Study notes: a nanobody on ribosome silencing factor

The target is ribosome silencing factor from Succinivibrio, a protein that, as its name suggests, holds back translation by keeping the ribosomal subunits apart. The sequence used here may be only one domain of it.

Target sequence: MQTENHNTENLLERCLSILSDSKAHDIVNIDVSKASSLCDNAVICTGTSNRHVSAIAKRLEDKLYEYGYKHITLSGEQTGEWVIADLGEVMVHIMQDEVRRRYELDDLFNCMALGEA

The binder is a nanobody, a single antibody domain that usually grips its target with three loops, CDR1, CDR2 and CDR3. Residues in both chains are numbered sequentially along the sequence shown.

Starting binder: QVQLQESGGGLVQAGGSLRLSCAGSGRISDFLQVAWFRQAPGKEREFVSSILLPVDHPVYRDSVKGRFTIARDNAANAVYLQMNSLKPEDTAVYYCAAVDEDTYQKYWGQGTQVTVSS

Backbone model:
Amino acid sequence: MQTENHNTENLLERCLSILSDSKAHDIVNIDVSKASSLCDNAVICTGTSNRHVSAIAKRLEDKLYEYGYKHITLSGEQTGEWVIADLGEVMVHIMQDEVRRRYELDDLFNCMALGEA
Amino acid sequence: QVQLQESGGGLVQAGGSLRLSCAGSGRISDFLQVAWFRQAPGKEREFVSSILLPVDHPVYRDSVKGRFTIARDNAANAVYLQMNSLKPEDTAVYYCAAVDEDTYQKYWGQGTQVTVSS
């Protein structure tokens, strides 16, 4: 559905740009709209430390708030090992390398499928 | 074989609350994800809520946001679904489902009836 929709397409583009500017590594964007009714895109990236992961998450939240996106939920930010930024139609996974290696991208995608209606 | 067990269902008046619990034979924290689904008579099973356990990230169906809360209870070795401000349309059999953290095998409970009277 195309809705004159600067928000959805701009959201993904802005997320990717902010992650790159925050020096996140190995940024991967996966279109999951056919496999999940909960979001359209899963974005996965790597931070180099718990502080870097938390900083990426905070910068993402702050910059997106400046763009007017107010429905952002962060989880896991206390530890910085794996932070989820739930933006609704885009879900961002910010992970340390060890955690990302433990959970393969395909398996992570499959686990989220239990959340479908 | 791991089997999930739901509890806490019952009959409640509209506006009331119920708390469902989902437990298995092992540690609940050994699951990657736990979810609740529900099915009303004559309808398809639908997603209600899920939690991604390594990060405690909850997701909710829009119609239950703000009324339902999913969380882990480590002391009880369970995941619960707190259902507040219940409505007649919440009437259904509620099922717990989980994905094993290591094998990614999926497990389902037998279901518990929730009935909300007007």

The site on the target combines several surfaces. Its strands offer Trp82 and Ile84 beside the polar Ser75 and Asp86. Its helices offer Arg102, Tyr103 and Asp107, and nearby lie Leu38, Cys111, Leu114 and Glu116. In the starting model, CDR1 and CDR3 of the binder cover Tyr103, Cys111 and Leu114, while CDR2 lies over Trp82 and Ile84.

Structures and outcomes alike are computed, not measured: a model predicts each complex and judges binding from the predicted interface. Whether any of these designs really binds is unknown. Each candidate is compared with the parent sequence, meaning the best design so far. Try to answer each question before reading the prediction.

Does combining Pro54Leu, Asp102Tyr and Tyr104Thr improve binding to the target? In the parent sequence, binder Pro54 in CDR2 packs against target Trp82. In CDR3, Asp102 forms a salt bridge with Arg102 of the target, and Tyr104 rests on Asp107 and Cys111.

Prediction: No, it makes binding much worse, and the parent sequence stays. The model settles on no reliable placement, so the new contacts can't be read. Losing the negative charge opposite Arg102 may contribute, but three mutations together leave the blame unassigned.

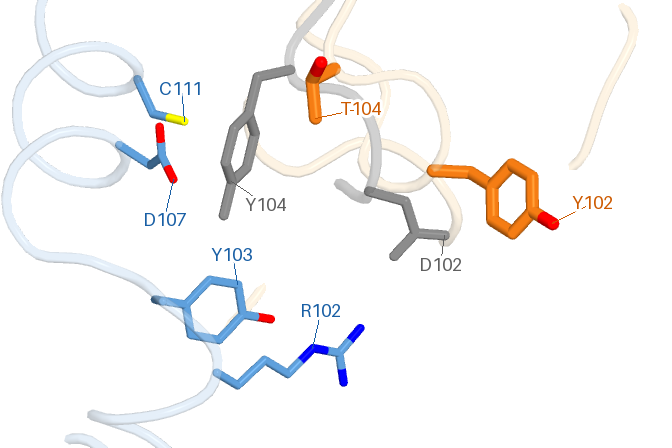
Asp102Tyr and Tyr104Thr laid onto the earlier design's pose, with the old side chains gray, the new ones orange, and target residues Arg102, Tyr103, Asp107 and Cys111 blue. Throughout, dashed lines are the polar contacts of just the one model drawn; the text follows the consensus of the predictions, so the two can differ.

Does Leu32Lys favour binding or disfavour it? Leu32 sits in CDR1 of the binder, where it packs on Tyr103 and Cys111 of the target.

Prediction: Strongly disfavours it, so the parent sequence is kept. No trustworthy arrangement emerges for Lys32. A likely reason is that a charged side chain is a poor replacement for a greasy one at a contact built on packing.

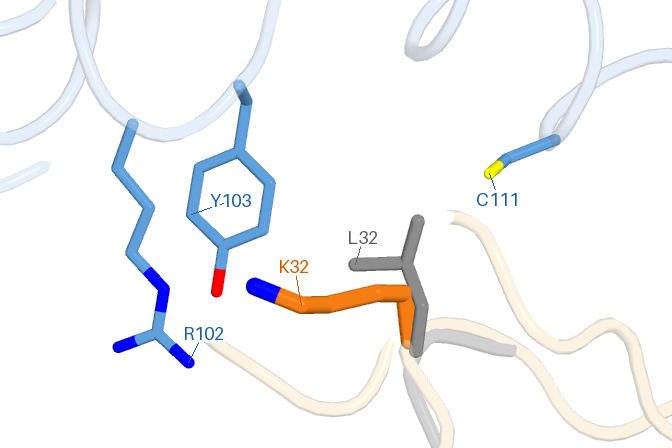
Leu32Lys laid onto the earlier design's pose, with target residues Arg102, Tyr103 and Cys111.

What happens to binding if we go with Lys106Arg? Lys106, in CDR3 of the binder, lies against target Leu114.

Prediction: Binding gets weaker, and the parent sequence is unchanged. The position of Arg106 is too uncertain to list contacts. The mutation keeps the positive charge but brings a bulkier head group, which may fit less well beside Leu114.

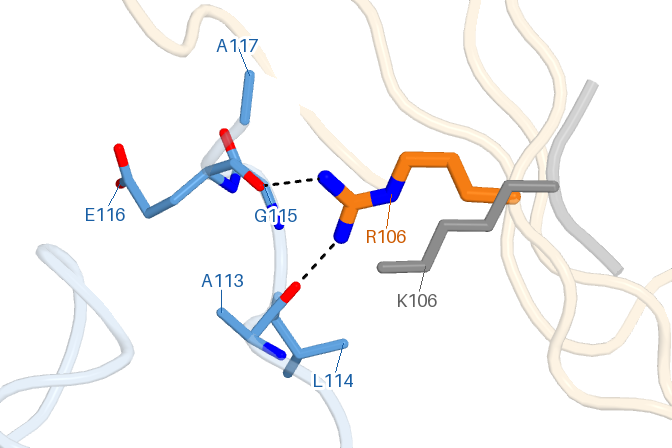
Lys106Arg, with target residues Ala113, Leu114, Gly115, Glu116 and Ala117.

Does Lys106Gln improve binding to the target? The parent sequence still has Lys106 against Leu114; this mutation removes the charge but keeps a polar side chain.

Prediction: Yes, and this candidate becomes the parent sequence. Gln106 still packs on Leu114. Elsewhere, binder Leu32 gains Leu108 but loses Cys111, Gln33 gains Met112, and Phe47 loses Gly115. An uncharged side chain may simply sit more comfortably beside leucine.

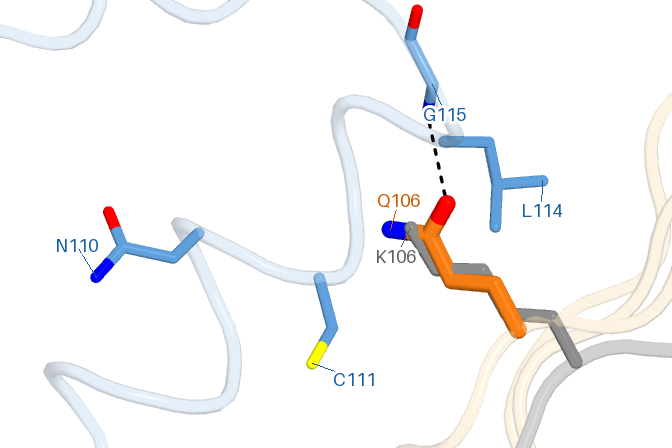
Lys106Gln, with target residues Asn110, Cys111, Leu114 and Gly115.

Does Glu101Ile favour binding or disfavour it? Glu101 in CDR3 makes a salt bridge with target Arg102, and it both hydrogen-bonds to and packs on target Tyr103.

Prediction: Strongly disfavours it; the parent sequence stays. Ile101 keeps the packing on Tyr103 but has no charge or polar group to replace the other two interactions, which probably explains the loss. Gln33 also loses its contact with Met112.

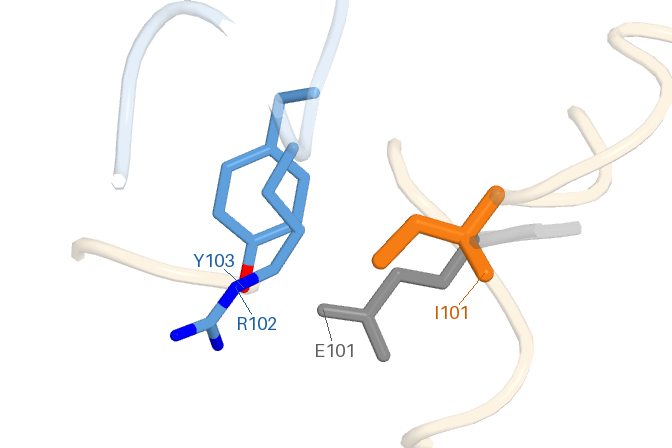
Glu101Ile, with target residues Arg102 and Tyr103.

What happens to binding if we go with Ser50Ala, Pro54Leu and Val99Ile together? In CDR2, Ser50 only grazes target Leu38 and Pro54 packs on Trp82. In CDR3, Val99 packs on Cys111 and Leu114.

Prediction: Binding gets much weaker, and the parent sequence holds. None of the three new side chains has a dependable position. All the changes are small and mostly nonpolar, so the contacts offer no clear explanation, and the combination can't show which one matters.

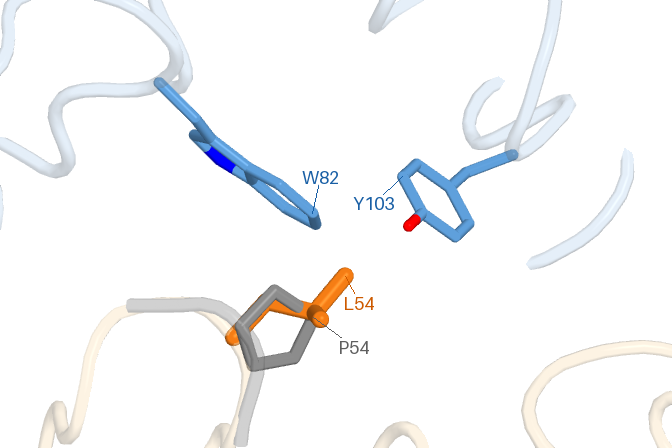
Pro54Leu, with target residues Trp82 and Tyr103.

Does Tyr104Leu improve binding to the target? Tyr104 in CDR3 packs on Asp107 and Cys111 of the target.

Prediction: No, it makes binding worse, so the mutation is dropped. Leu104 still touches Asp107 but loses Cys111, while binder Ala97 picks up Leu114. Leucine lacks tyrosine's aromatic ring and hydroxyl group, and the smaller contact is a plausible cause.

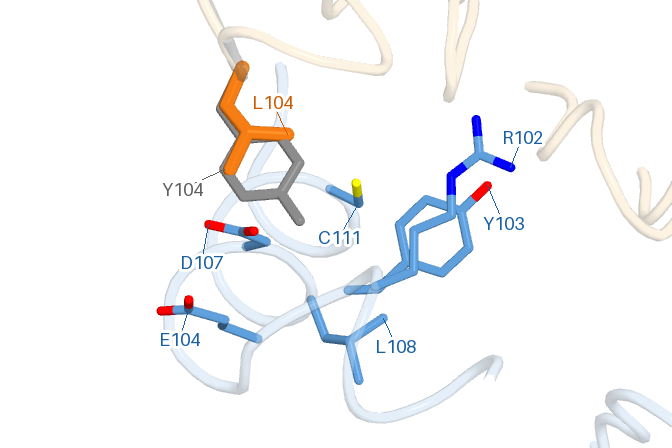
Tyr104Leu, with target residues Arg102, Tyr103, Glu104, Asp107, Leu108 and Cys111.

Do Val59Phe, Val99Tyr and Glu101Met, taken together, favour binding or disfavour it? Val59 in CDR2 packs on Leu38. Val99 lies on Cys111 and Leu114, and Glu101 holds Arg102 and Tyr103 through its salt bridge, hydrogen bond and packing.

Prediction: Strongly disfavour it; the parent sequence remains. Phe59 adds Met91, Tyr99 moves to Leu108 and Met112, and Pro54 gains Tyr103. But Met101 keeps only its packing on Tyr103, and Tyr104 loses both Asp107 and Cys111. The lost polar contacts may outweigh the added packing, though the mutations can't be separated.

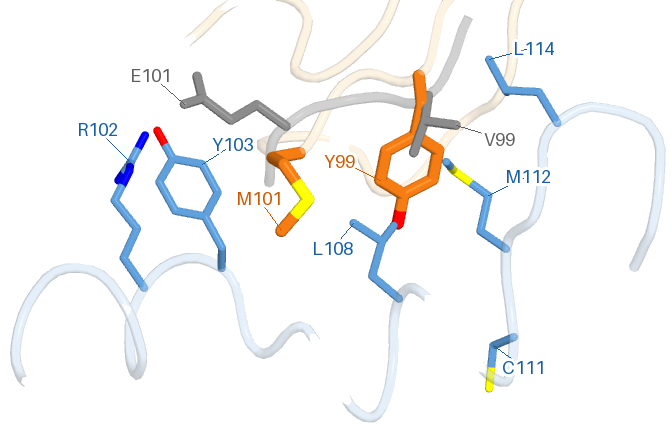
Glu101Met and Val99Tyr, with target residues Arg102, Tyr103, Leu108, Cys111, Met112 and Leu114.

What happens to binding if we go with Leu32Glu, Asp56Asn and Val59Ile? Leu32 packs on Tyr103 and Leu108, Asp56 in CDR2 merely brushes Ser75, and Val59 packs on Leu38.

Prediction: Binding gets much weaker, and nothing is carried forward. The model can't place the changed residues with confidence. A negative charge at the greasy position 32 is a reasonable suspect, but this candidate doesn't isolate it.

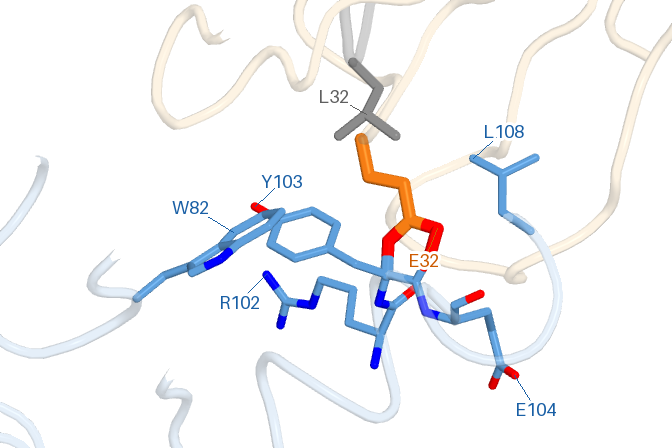
Leu32Glu, with target residues Trp82, Arg102, Tyr103, Glu104 and Leu108.

Does Gln33Lys improve binding to the target? Gln33, in CDR1 of the binder, packs on target Met112.

Prediction: No, it makes binding much worse, and Gln33 stays in the parent sequence. The whole pose shifts: Lys33 has only slight contact with Leu114 and Glu116, while Pro54 reaches Tyr103. Lysine seems to find no firm partner in this arrangement.

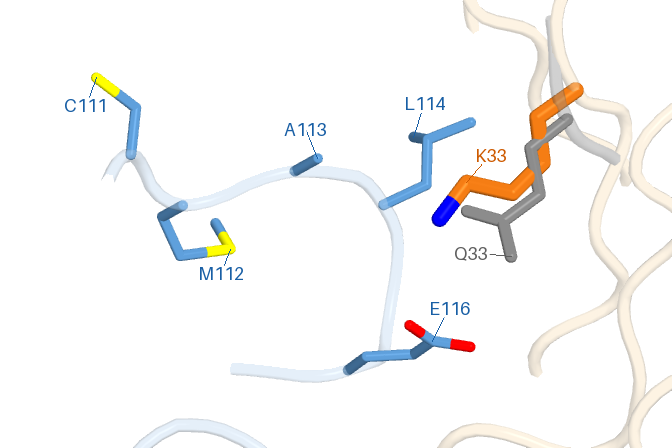
Gln33Lys, with target residues Cys111, Met112, Ala113, Leu114 and Glu116.

Does Pro54Leu, this time alone, favour binding or disfavour it? Pro54 still packs on Trp82 in the parent sequence.

Prediction: Strongly disfavours it, so proline is retained. Leu54 has no reliable placement. Since both residues are nonpolar, greasiness can't be the issue; proline's rigidity may help CDR2 hold its shape. This result shows that the mutation is harmful by itself, at least in this parent sequence.

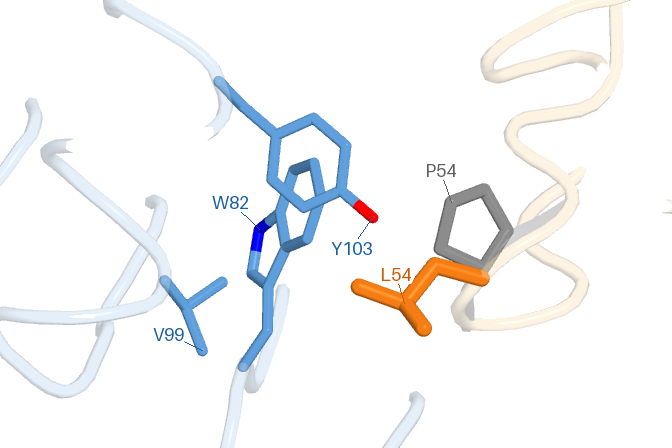
Pro54Leu, with target residues Trp82, Val99 and Tyr103.

What happens to binding if we go with Leu52Ser? Leu52 in CDR2 packs on Trp82 and Met112 of the target.

Prediction: Binding gets much weaker, and the parent sequence stays. No confident position is found for Ser52. Serine is smaller and more polar, so it probably gives up most of the packing that leucine provides.

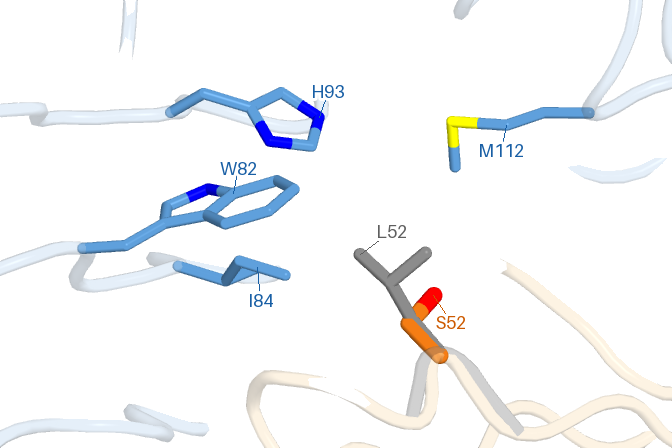
Leu52Ser laid onto the earlier design's pose, with target residues Trp82, Ile84, His93 and Met112.

Does Leu52Tyr improve binding to the target? The same Leu52 contacts, with Trp82 and Met112, are at stake, but the replacement is now large and aromatic.

Prediction: No, it makes binding much worse, and leucine remains. Again the model gives no dependable pose, so the contacts don't explain the result. Size and an aromatic ring are evidently not enough on their own here.

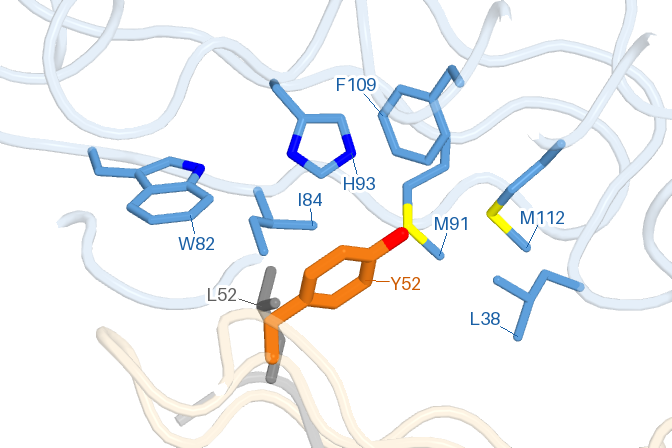
Leu52Tyr, with target residues Leu38, Trp82, Ile84, Met91, His93, Phe109 and Met112.

Do Leu32Ile, Leu52Trp and Glu101Ile together favour binding or disfavour it? Leu32 packs on Tyr103 and Leu108, Leu52 on Trp82 and Met112, and Glu101 makes its salt bridge with Arg102 as well as its contacts with Tyr103.

Prediction: Favour it, and all three mutations enter the parent sequence. Trp52 packs on Trp82, Ile84, His93, Leu108, Phe109 and Ala117, and its side chain hydrogen-bonds to the backbone of Ala117. Ile32 adds Trp82, while Ile101 keeps only Tyr103. Pro54 gains Tyr103, Val55 gains Ser75 and Tyr104 gains Leu108; Gln33, Val59 and Tyr104 lose Met112, Leu38 and Cys111 respectively. The broad new packing around Trp52 may compensate for the lost salt bridge, but the gain belongs to the set.

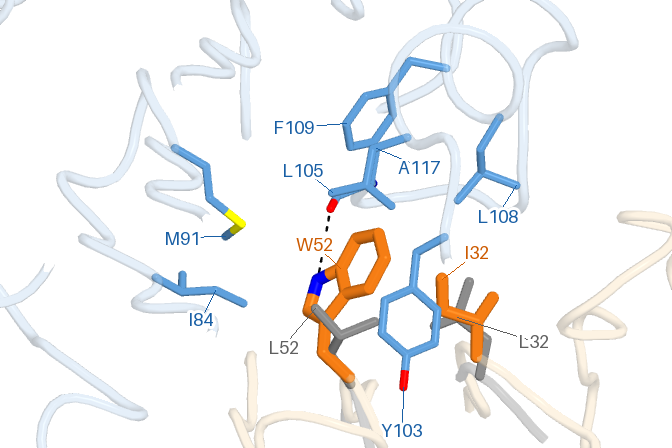
Leu52Trp and Leu32Ile, with target residues Ile84, Met91, Tyr103, Leu105, Leu108, Phe109 and Ala117.

What happens to binding if we go with Ser50Arg? Ser50 in CDR2 barely reaches target Glu116.

Prediction: Binding gets weaker, and serine stays. Arg50 has only marginal contact with Leu38 and Met112, and Val55 loses Ser75. A large, charged side chain probably gains little beside these two nonpolar residues.

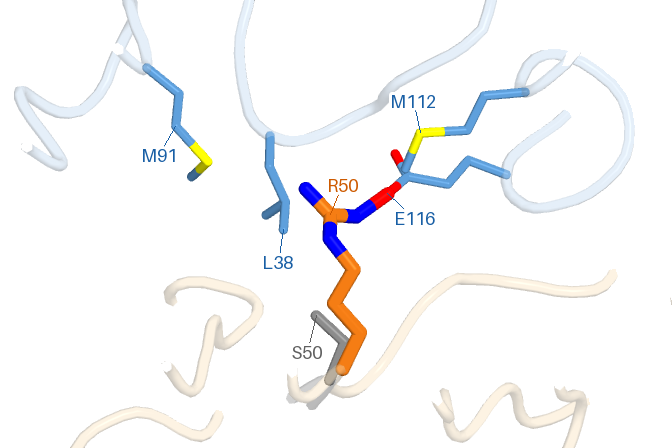
Ser50Arg, with target residues Leu38, Met91, Met112 and Glu116.

Does combining Ile32Val, Val59Phe and Tyr104Gly improve binding to the target? Ile32 packs on Trp82, Tyr103 and Leu108. Val59 lightly touches Leu38, Asp86 and Met91. Tyr104 packs on Asp107 and Leu108, and its side chain hydrogen-bonds to the backbone of Tyr103 and Glu104.

Prediction: No, it makes binding much worse, and the parent sequence is kept. The new residues can't be placed reliably. Glycine has no side chain to replace tyrosine's contacts, a likely part of the loss, but the shares of the three mutations remain unknown.

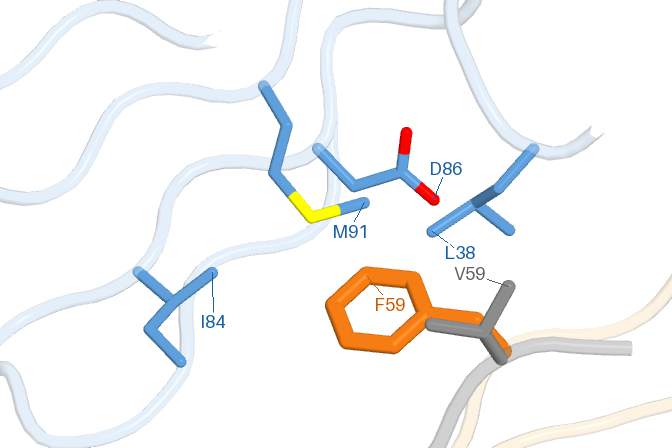
Val59Phe, with target residues Leu38, Ile84, Asp86 and Met91.

Does Ile32Leu favour binding or disfavour it? Ile32 packs on Trp82, Tyr103 and Leu108; the mutation restores the starting residue at this position only.

Prediction: Disfavours it, so isoleucine stays. Leu32 keeps Trp82 and Tyr103 but loses Leu108. The two side chains are equally greasy and differ in shape, so fit is the probable reason.

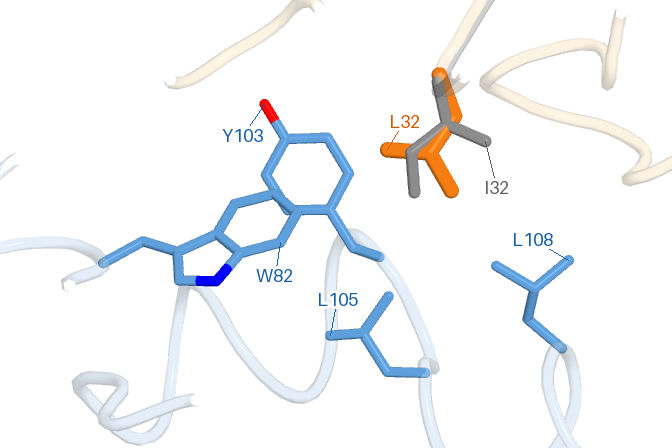
Ile32Leu, with target residues Trp82, Tyr103, Leu105 and Leu108.

What happens to binding if we go with His57Met? His57 in CDR2 packs on Thr73, Ser75, Ile84 and Asp86, and hydrogen-bonds to Ser75 and Asp86.

Prediction: Binding gets much weaker, and histidine is retained. Met57 keeps packing on Ser75 and Ile84 but can't replace the hydrogen bonds, a likely cause. The pose shifts too: Val59 gains Met91, Val55 loses Ser75 and Ile84, and Asp102 loses its salt bridge with Arg102.

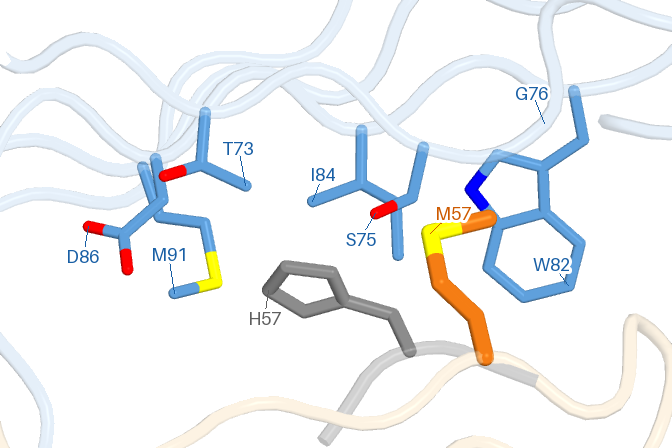
His57Met, with target residues Thr73, Ser75, Gly76, Trp82, Ile84, Asp86 and Met91.

Does Gln33Lys improve binding to the target in the current parent sequence, which has Ile32, Trp52 and Ile101? Here the Gln33 side chain hydrogen-bonds to the backbone of Glu116.

Prediction: Yes, and the mutation is carried forward. Lys33 keeps that hydrogen bond and adds packing on Leu114, perhaps through the long nonpolar part of its side chain. The same mutation fared badly in the earlier pose, so its value appears to depend on its surroundings.

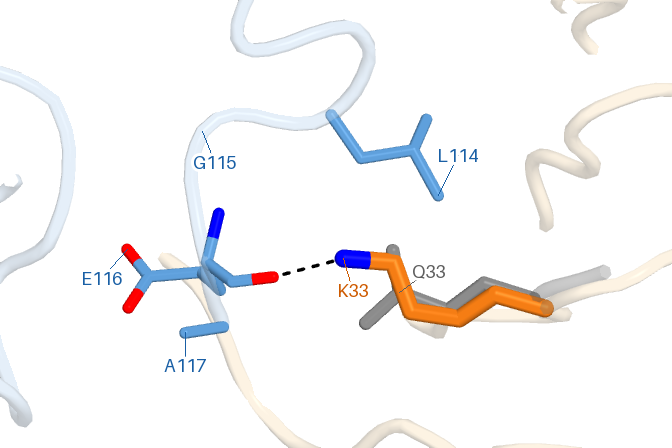
Gln33Lys, with target residues Leu114, Gly115, Glu116 and Ala117.

That last candidate is the best design overall, predicted to be far better than the start. It carries Leu32Ile, Gln33Lys, Leu52Trp, Glu101Ile and Lys106Gln. Confidence in its modelled interface is only moderate.

Final binder: QVQLQESGGGLVQAGGSLRLSCAGSGRISDFIKVAWFRQAPGKEREFVSSIWLPVDHPVYRDSVKGRFTIARDNAANAVYLQMNSLKPEDTAVYYCAAVDIDTYQQYWGQGTQVTVSS

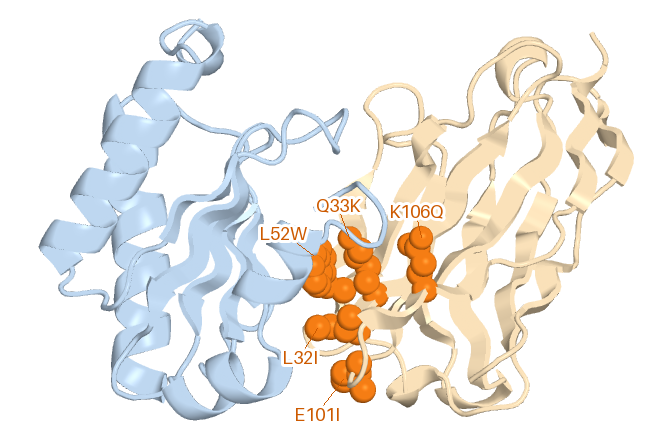
The whole final complex, with the target pale blue, the binder pale orange, and the side chains that differ from the start shown as orange spheres.

What does this target want from a binder? The predictions favor a greasy core: isoleucine at position 32 over leucine, with charged residues there best avoided, and tryptophan at 52 in the company of Ile32 and Ile101. Serine and tyrosine at 52 both fail in the earlier setting. Proline at 54 is worth keeping, since leucine alone is harmful. Around this core, His57 supplies hydrogen bonds to Ser75 and Asp86 that methionine can't, and Tyr104 is preferred to leucine. Asp102 pairs with Arg102 in the final model, though its own contribution is never isolated. At 106, uncharged glutamine is favored over lysine or arginine.

Two positions depend on context. Ile101 hurts alone but is tolerated within the winning trio, and Lys33 helps only after that trio is in place. Arginine at 50 is disfavored. Changes at 59 and 99 appear only in losing combinations, so the valines there are the cautious choice, not a proven need.